# Editing a nanobody against a YlxR domain-containing protein

Target, a YlxR domain-containing protein from Eubacteriales: MRSCIGCGAKKPKKELIRIVREPDGSIHPDASGRSNGRGAYLCRDIACLQRCRKTNGLNRAFREQVTSSVYAALEKEFTELNDGPCESD

Starting nanobody, numbered sequentially along the chain: QVQLVESGGGSVQAGGSLRLSCAASGVTAKILKMGWFRQAPGKQREFVAAILSATGSTYYADSVKGRFTITRDNAKNTMYLQMDSLKPEDTAVYYCNAVTKKRRFETRDYWGQGTQVTVSS

Predicted starting complex, target first:
Amino acid sequence: MRSCIGCGAKKPKKELIRIVREPDGSIHPDASGRSNGRGAYLCRDIACLQRCRKTNGLNRAFREQVTSSVYAALEKEFTELNDGPCESD
Amino acid sequence: QVQLVESGGGSVQAGGSLRLSCAASGVTAKILKMGWFRQAPGKQREFVAAILSATGSTYYADSVKGRFTITRDNAKNTMYLQMDSLKPEDTAVYYCNAVTKKRRFETRDYWGQGTQVTVSS
């Protein structure tokens, strides 16, 4: 069980998406959940990412300045995970 | 179904350069990320580099940072790894990886067959 940094809900990791900070400073979703970097969890809902953005949730989680452009990039990646073509089989 | 074909491997002397290519075919689902892993004999497969589809962002293992550069040619659906300042410890089989969208927030990995890179001192 992990807490969503957007809404605070506790959920199994399967119901969340991990946001990882790589050693080189890049921040992105980790759909596999097996990265060794520092991680934070969000519900699989863009509203939770948007709430996290408004409250500087990733800034606190990673103890660093997380710019608006990083949050915007994460929103694009959430959209790709949520929408678009997937396996039909 | 997705097929990944690596090319560009070979033998070079230490300090030399190689450029690996990975061509993706049979892609019907969104590719979310492409990357490179490597495996030396008797060792576990290790991460080398990756590039994210949505943003073009790249990231690298510490051991190759500053020496290797990953790029993607969207028109050719091909990814490249430029390897400069090669060292004997870079010797390994290099595997192309693609991460595709299986379902909403679920992913699937595809792997190439690998290409050998040998760096002699």
């Amino acid at each position: 069980m992990r807490s969503c940094i957007g809404c605070g809900a506790k959920k199994p990791k399967k119901e969340l998406i991990r946001i990882v900070r790589e050693p080189d400073g890049s921040i992105h979703p980790d759909a596999s959940g097996r990265s060794n970097g520092r991680g934070a969890y969000l519900c699989r809902d863009i509203a939770c990412l948007q709430r996290c953005r408004k409250t500087n949730g990733l800034n606190r989680a990673f103890r660093e300045q997380v710019t608006s452009s990083v949050y915007a990039a994460l929103e694009k990646e959430f959209t790709e995970l949520n929408d678009g073509p997937c396996e039909s089989d | 179904q997705v097929q990944l074909v690596e090319s560009g491997g070979g033998s070079v002397q230490a300090g030399g350069s190689l450029r690996l290519s990975c061509a993706a075919s049979g892609v019907t689902a969104k590719i979310l990320k492409m990357g490179w892993f490597r495996q030396a004999p008797g060792k576990q497969r290790e991460f080398v580099a990756a590039i994210l589809s949505a943003t073009g962002s790249t990231y690298y293992a510490d051991s190759v940072k500053g020496r290797f550069t990953i790029t993607r040619d969207n028109a050719k659906n091909t990814m490249y790894l430029q390897m400069d300042s090669l060292k004997p410890e870079d010797t390994a089989v290099y595997y192309c990886n693609a991460v595709t969208k299986k379902r909403r927030f679920e992913t699937r990995d595809y792997w190439g067959q690998g290409t050998q890179v040998t760096v002699s001192s």

All structures and binding outcomes here come from computation, and none is measured.

## Design 1: Y59N

Y59, in the binder's CDR2, lies against target S26 and H28. After Y59N, the predicted affinity for the target is lower, and the starting design remains the current lead.

The variant has no reliable pose, so its contacts are unknown. A small amide probably cannot cover the target strand as an aromatic ring does.

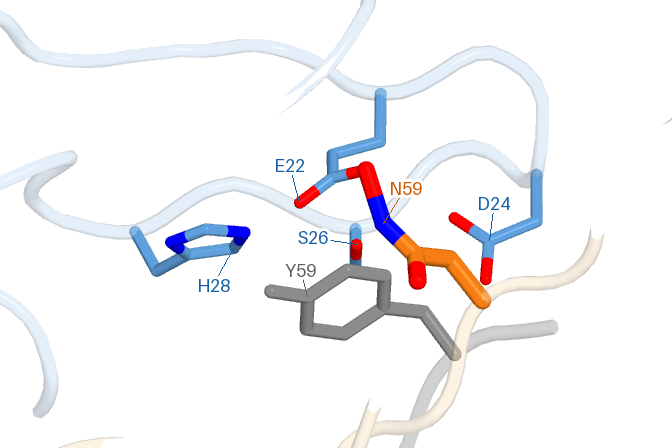
Y59N with target E22, D24, S26 and H28, showing the old side chain in gray, the new one in orange and target residues in blue. In every panel, a dashed line is a polar contact in that particular model; some don't hold up in repeat predictions, and the text doesn't count them.

## Design 2: R104N

R104, in CDR3, hydrogen-bonds to the backbone of target R44, and both packs against and hydrogen-bonds to target N82. Variant R104N is predicted to be affinity-lowering and is dropped.

Its placement on the target is uncertain. Asparagine is too short to copy arginine's reach, but that alone does not establish the cause.

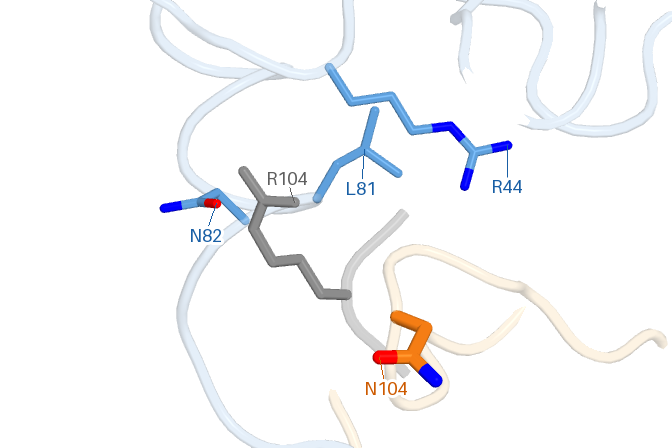
R104N laid onto the earlier design's pose, with target R44, L81 and N82.

## Design 3: K102H and E106N

In CDR3, K102 rests on target E87 and shares a backbone hydrogen bond with it, while E106 only grazes target R44. The computed affinity for the pair shows a decline from the current lead, which stays.

No dependable pose emerges. Each edit removes a charge near an opposite charge on the target, which may matter, but their effects cannot be separated.

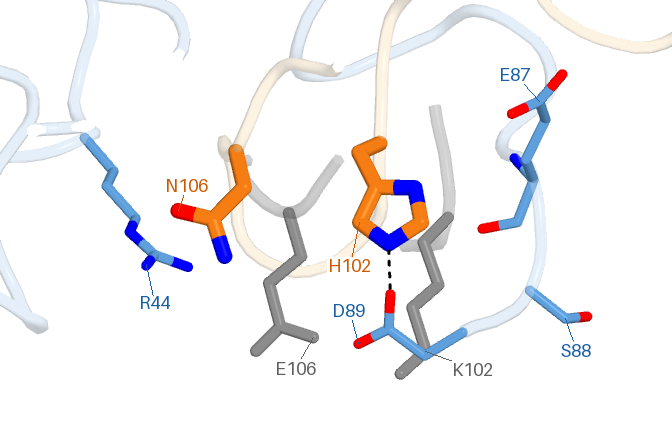
K102H and E106N with target R44, E87, S88 and D89.

## Design 4: A29G

A29, in CDR1, sits against C86 and E87 in the target's tail. What A29G does, basically, is boost predicted binding, and it becomes the current lead.

G29 only brushes target P85, C86 and E87. Nearby, binder T28 gains a hydrogen bond to the target S88 backbone, and binder T100 gains packing and a hydrogen bond with E87. Binder K102 and R108 stop packing on E87, and L52 leaves target H28. Removing the methyl group may let the tail settle differently between CDR1 and CDR3.

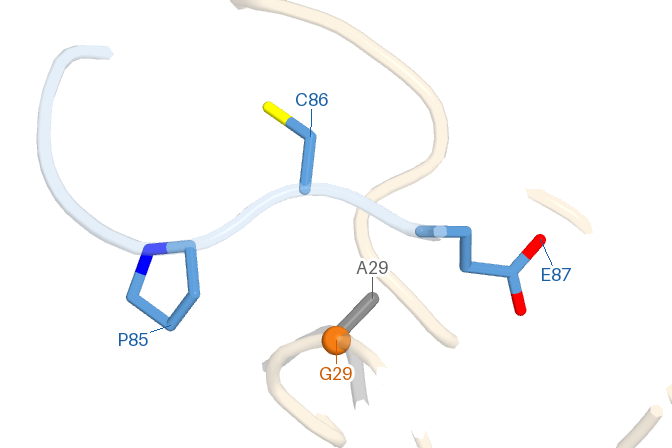
A29G with target P85, C86 and E87.

## Design 5: K101V and R104P

K101, in CDR3, hydrogen-bonds to the backbone of target E80, L81, D83 and G84, packs on L81 and C86, and pairs backbones with E87. R104 holds target R44 and N82. In this variant, the modelled bond with the target is far weaker than in the current lead, and neither edit is kept.

The complex cannot be placed with confidence. Valine has no side-chain hydrogen-bond donor, and proline also restricts the loop, so either edit could be responsible.

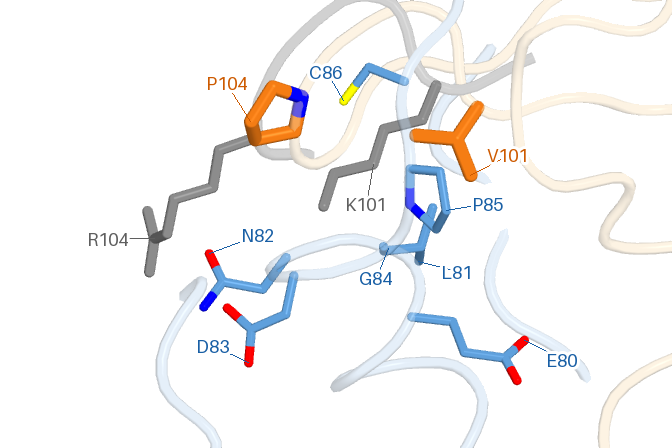
K101V and R104P with the target stretch from E80 to C86.

## Design 6: L32K and A54K

L32, in CDR1, touches target E80, and A54, in CDR2, lies against K76, E77 and E80 on the same helix. The computed verdict on L32K with A54K is greatly reduced binding, so both are discarded.

No trustworthy pose is found. Lysines might seem suited to these glutamates, but they may crowd a close fit, and one would sit near the positive target K76. Neither edit is tested alone.

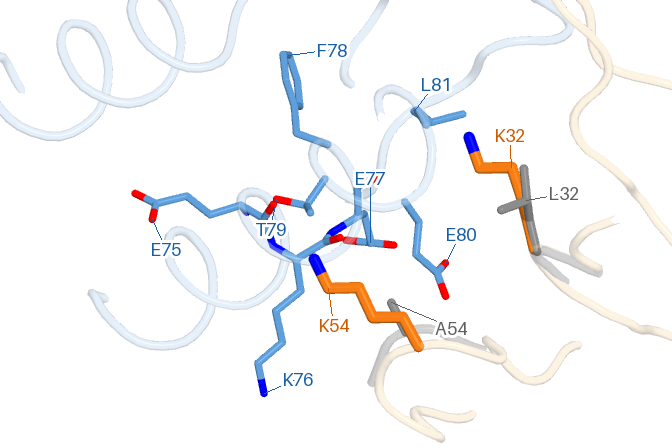
L32K and A54K laid onto the earlier design's pose, with target E75 through L81.

## Design 7: Y59T

In the current lead, binder Y59 packs on target S26. After Y59T, the predicted affinity is much lower, and tyrosine stays.

The pose is again unresolved. Threonine, like asparagine, is small and polar, which strengthens the inference that this position needs a broad side chain.

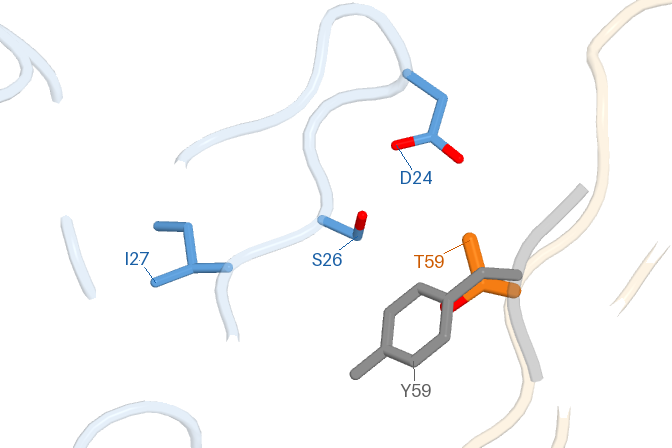
Y59T with target D24, S26 and I27.

## Design 8: T55S

T55, in CDR2, rests on A73 of the target helix. Variant T55S is computed to be affinity-enhancing and takes over as the current lead.

S55 keeps A73, packs on target E77 and hydrogen-bonds to it through both backbone and side chain. Binder A54 adds a backbone hydrogen bond to E77, and L52 now packs on target H28 and E77. Shedding a methyl while keeping the hydroxyl probably lets the loop nestle closer to the glutamate.

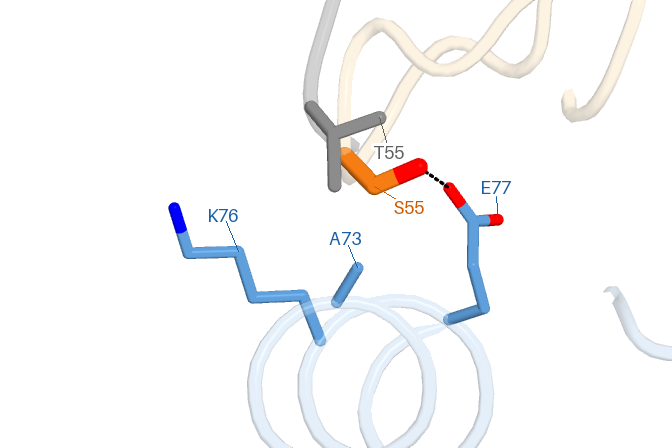
T55S with target A73, K76 and E77.

## Design 9: K101R

Binder K101 now hydrogen-bonds to the backbone of target E80, L81 and G84, packs on L81, G84 and C86, and pairs backbones with E87. The predicted affinity for K101R shows a steep decline from the current lead, so lysine is retained.

R101 keeps most of those contacts, trades the E80 hydrogen bond for one to the N82 backbone, and adds packing on D83. These shifts hardly explain so large a drop. Lysine's compact ammonium group may fit the carbonyls at the end of the helix better than a flat guanidinium does.

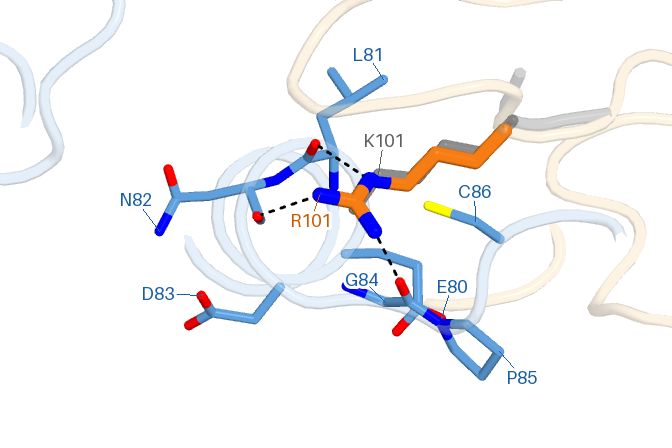
K101R with target E80, L81, N82, D83, G84, P85 and C86.

## Design 10: R104P

Binder R104 still engages target N82 and the R44 backbone. What R104P does, basically, is leave predicted binding about as it was, and the current lead stands.

P104 makes only glancing contact with target L81, N82 and C86. Binder K101 swaps its hydrogen bonds to the L81 and G84 backbone for one to D83, and K30 stops packing on target P85. Arginine's contacts thus appear dispensable. Proline may compensate by stiffening the loop, which asparagine would not do. The result also casts suspicion on K101V in design 5, although the background differs.

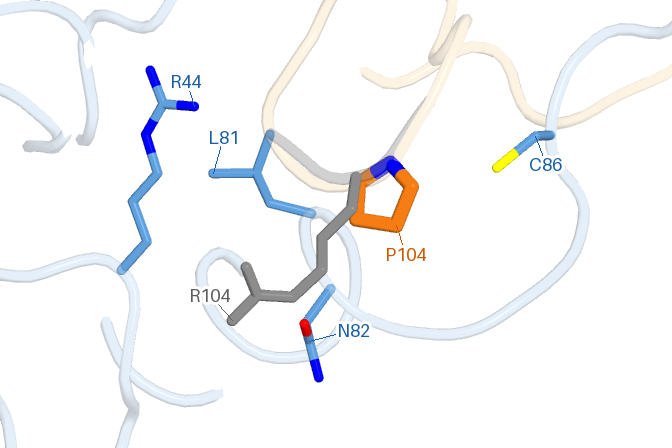
R104P with target R44, L81, N82 and C86.

## Design 11: S57T and Y59W

In CDR2, S57 scarcely reaches target A73, while Y59 now lies against target E22 and H28. In the double variant, the modelled bond with the target is stronger than in the current lead, and both edits carry forward.

W59 keeps the packing and adds a hydrogen bond to E22, whereas T57 only skims target I27, H28 and A73. Binder L32 loses its packing on E80, and A54 its hydrogen bond to E77. An indole offers a wide face and an NH donor, a plausible match here, but the gain belongs to the pair.

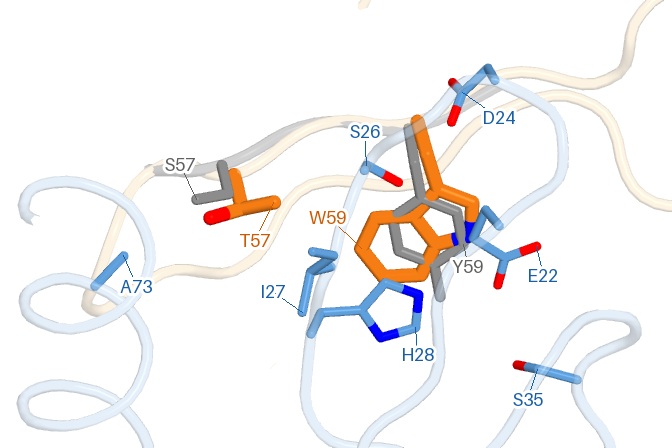
S57T and Y59W with target E22, D24, S26, I27, H28, S35 and A73.

## Design 12: R104P with the revised CDR2

Binder R104 has the same contacts with target R44 and N82 in this background. The computed verdict on R104P is essentially unchanged binding, and arginine stays.

Proline again just brushes target L81, N82 and C86, and binder K101 makes the same hydrogen-bond swap. Binder L32 regains target E80, while T28 stops packing on target S88. The repeat suggests that this turn of CDR3 tolerates proline without profiting from it.

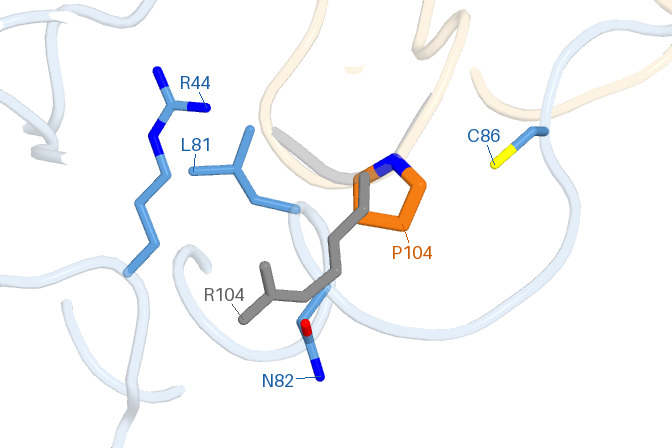
R104P in the revised background, with target R44, L81, N82 and C86.

## Design 13: G29T and T100H

G29, in CDR1, lightly touches target P85, C86 and E87, and T100, in CDR3, hydrogen-bonds to E87. After G29T and T100H, the predicted affinity is lower, and both are set aside.

H100 keeps the hydrogen bond and packs on E87, while T29 grazes only P85. Binder T28 loses its hold on target S88, and K30 trades packing on E80 for contacts with C86 and E87. A side chain at 29 may disturb the arrangement glycine allows, though histidine could also contribute.

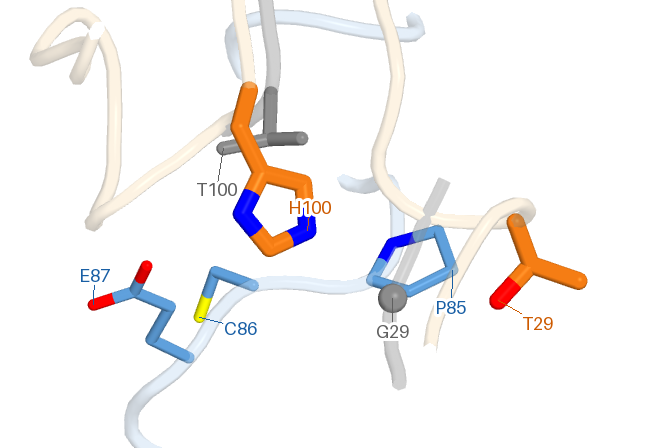
G29T and T100H with target P85, C86 and E87.

## Design 14: V99D and T100I

In CDR3, V99 has no consistent target contact, and T100 hydrogen-bonds to target E87. The variant is predicted to be affinity-enhancing and becomes the current lead.

D99 forms a salt bridge with target R34, and I100 packs on E87 without the hydrogen bond. New salt bridges join binder K102 to target D89 and binder E106 to target R44, while those from K30 to E80 and R108 to E87 disappear. Binder L32 packs on E80 again. Better charge pairing is a likely contributor, but neither edit is isolated.

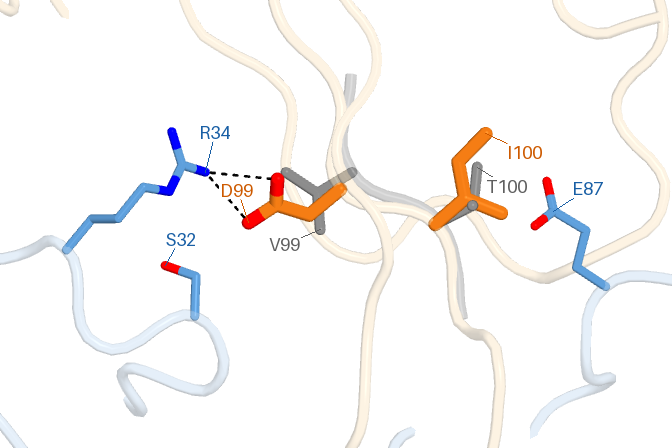
V99D and T100I with target S32, R34 and E87.

## Design 15: F105I

F105, in CDR3, packs among target I17, R44, F78, L81 and N82 and shares a backbone hydrogen bond with L81. The computed affinity for F105I falls far below that of the current lead, so phenylalanine stays.

I105 reaches only I17 and R44. Binder R104 and E106 lose their hydrogen bond and salt bridge to R44, although A54 regains its hydrogen bond to E77. The shorter, branched side chain apparently underfills this largely hydrophobic pocket and loosens the surrounding loop.

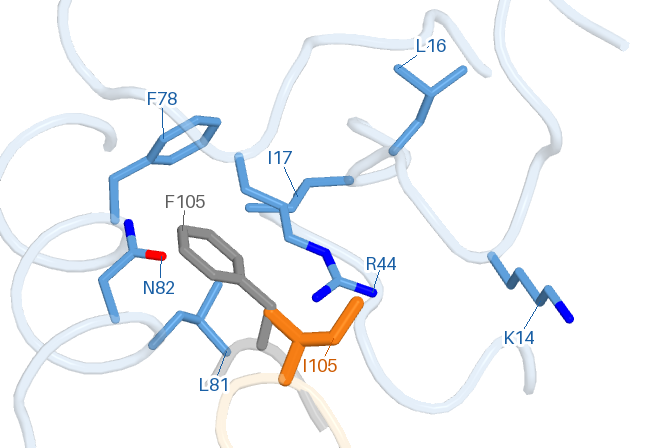
F105I with target K14, L16, I17, R44, F78, L81 and N82.

## Design 16: W59Q

Binder W59 covers target E22 and H28 and hydrogen-bonds to E22. What W59Q does, basically, is reduce predicted binding, and tryptophan is kept.

Q59 packs on H28 and hydrogen-bonds to it but loses E22. Framework K65 leaves target D24, and an unfavorable approach of binder K33 to target R34 also disappears. As with asparagine and threonine, polar groups seem a poor substitute for an aromatic surface.

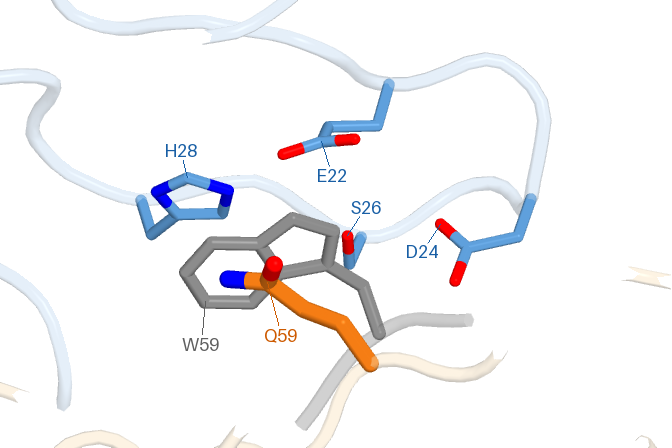
W59Q with target E22, D24, S26 and H28.

## What this target wants

The best design is design 14, carrying A29G, T55S, S57T, Y59W, V99D and T100I. It is predicted to bind far better than the start, with a confidently modelled interface.

Final nanobody: QVQLVESGGGSVQAGGSLRLSCAASGVTGKILKMGWFRQAPGKQREFVAAILSASGTTWYADSVKGRFTITRDNAKNTMYLQMDSLKPEDTAVYYCNADIKKRRFETRDYWGQGTQVTVSS

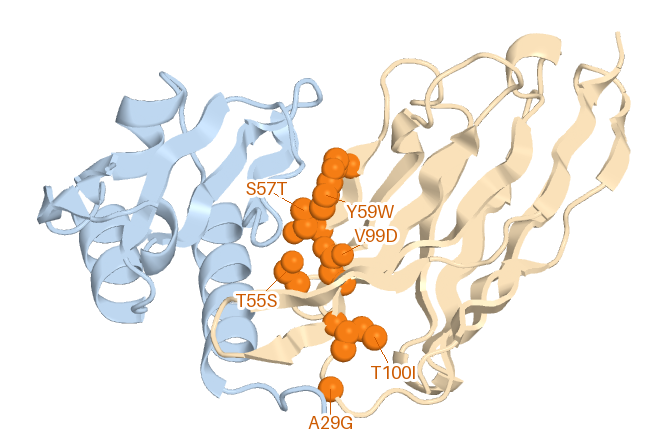
The whole final complex, with the target pale blue, the binder pale orange and side chains that differ from the start as orange spheres.

The predictions favor two anchors in the binder's CDR3: phenylalanine at 105, in the pocket lined by target I17, F78 and L81, and lysine at 101, against the backbone where the target helix ends. Even the conservative swaps F105I and K101R carry large predicted costs.

In CDR2, they favor a large aromatic at 59 over target E22 and H28, and serine at 55 beside target E77. In CDR1, glycine at 29 appears to make room for the target's tail. Aspartate at 99, facing target R34, is favored together with isoleucine at 100, in a design where binder K102 and E106 also pair with opposite charges. Position 104 accepts arginine or proline.

The predictions argue against asparagine, threonine or glutamine at 59, asparagine at 104, and the combinations L32K with A54K, K102H with E106N, G29T with T100H, and K101V with R104P. On this acidic helix and tail, side-chain fit seems to count for more than positive charge alone.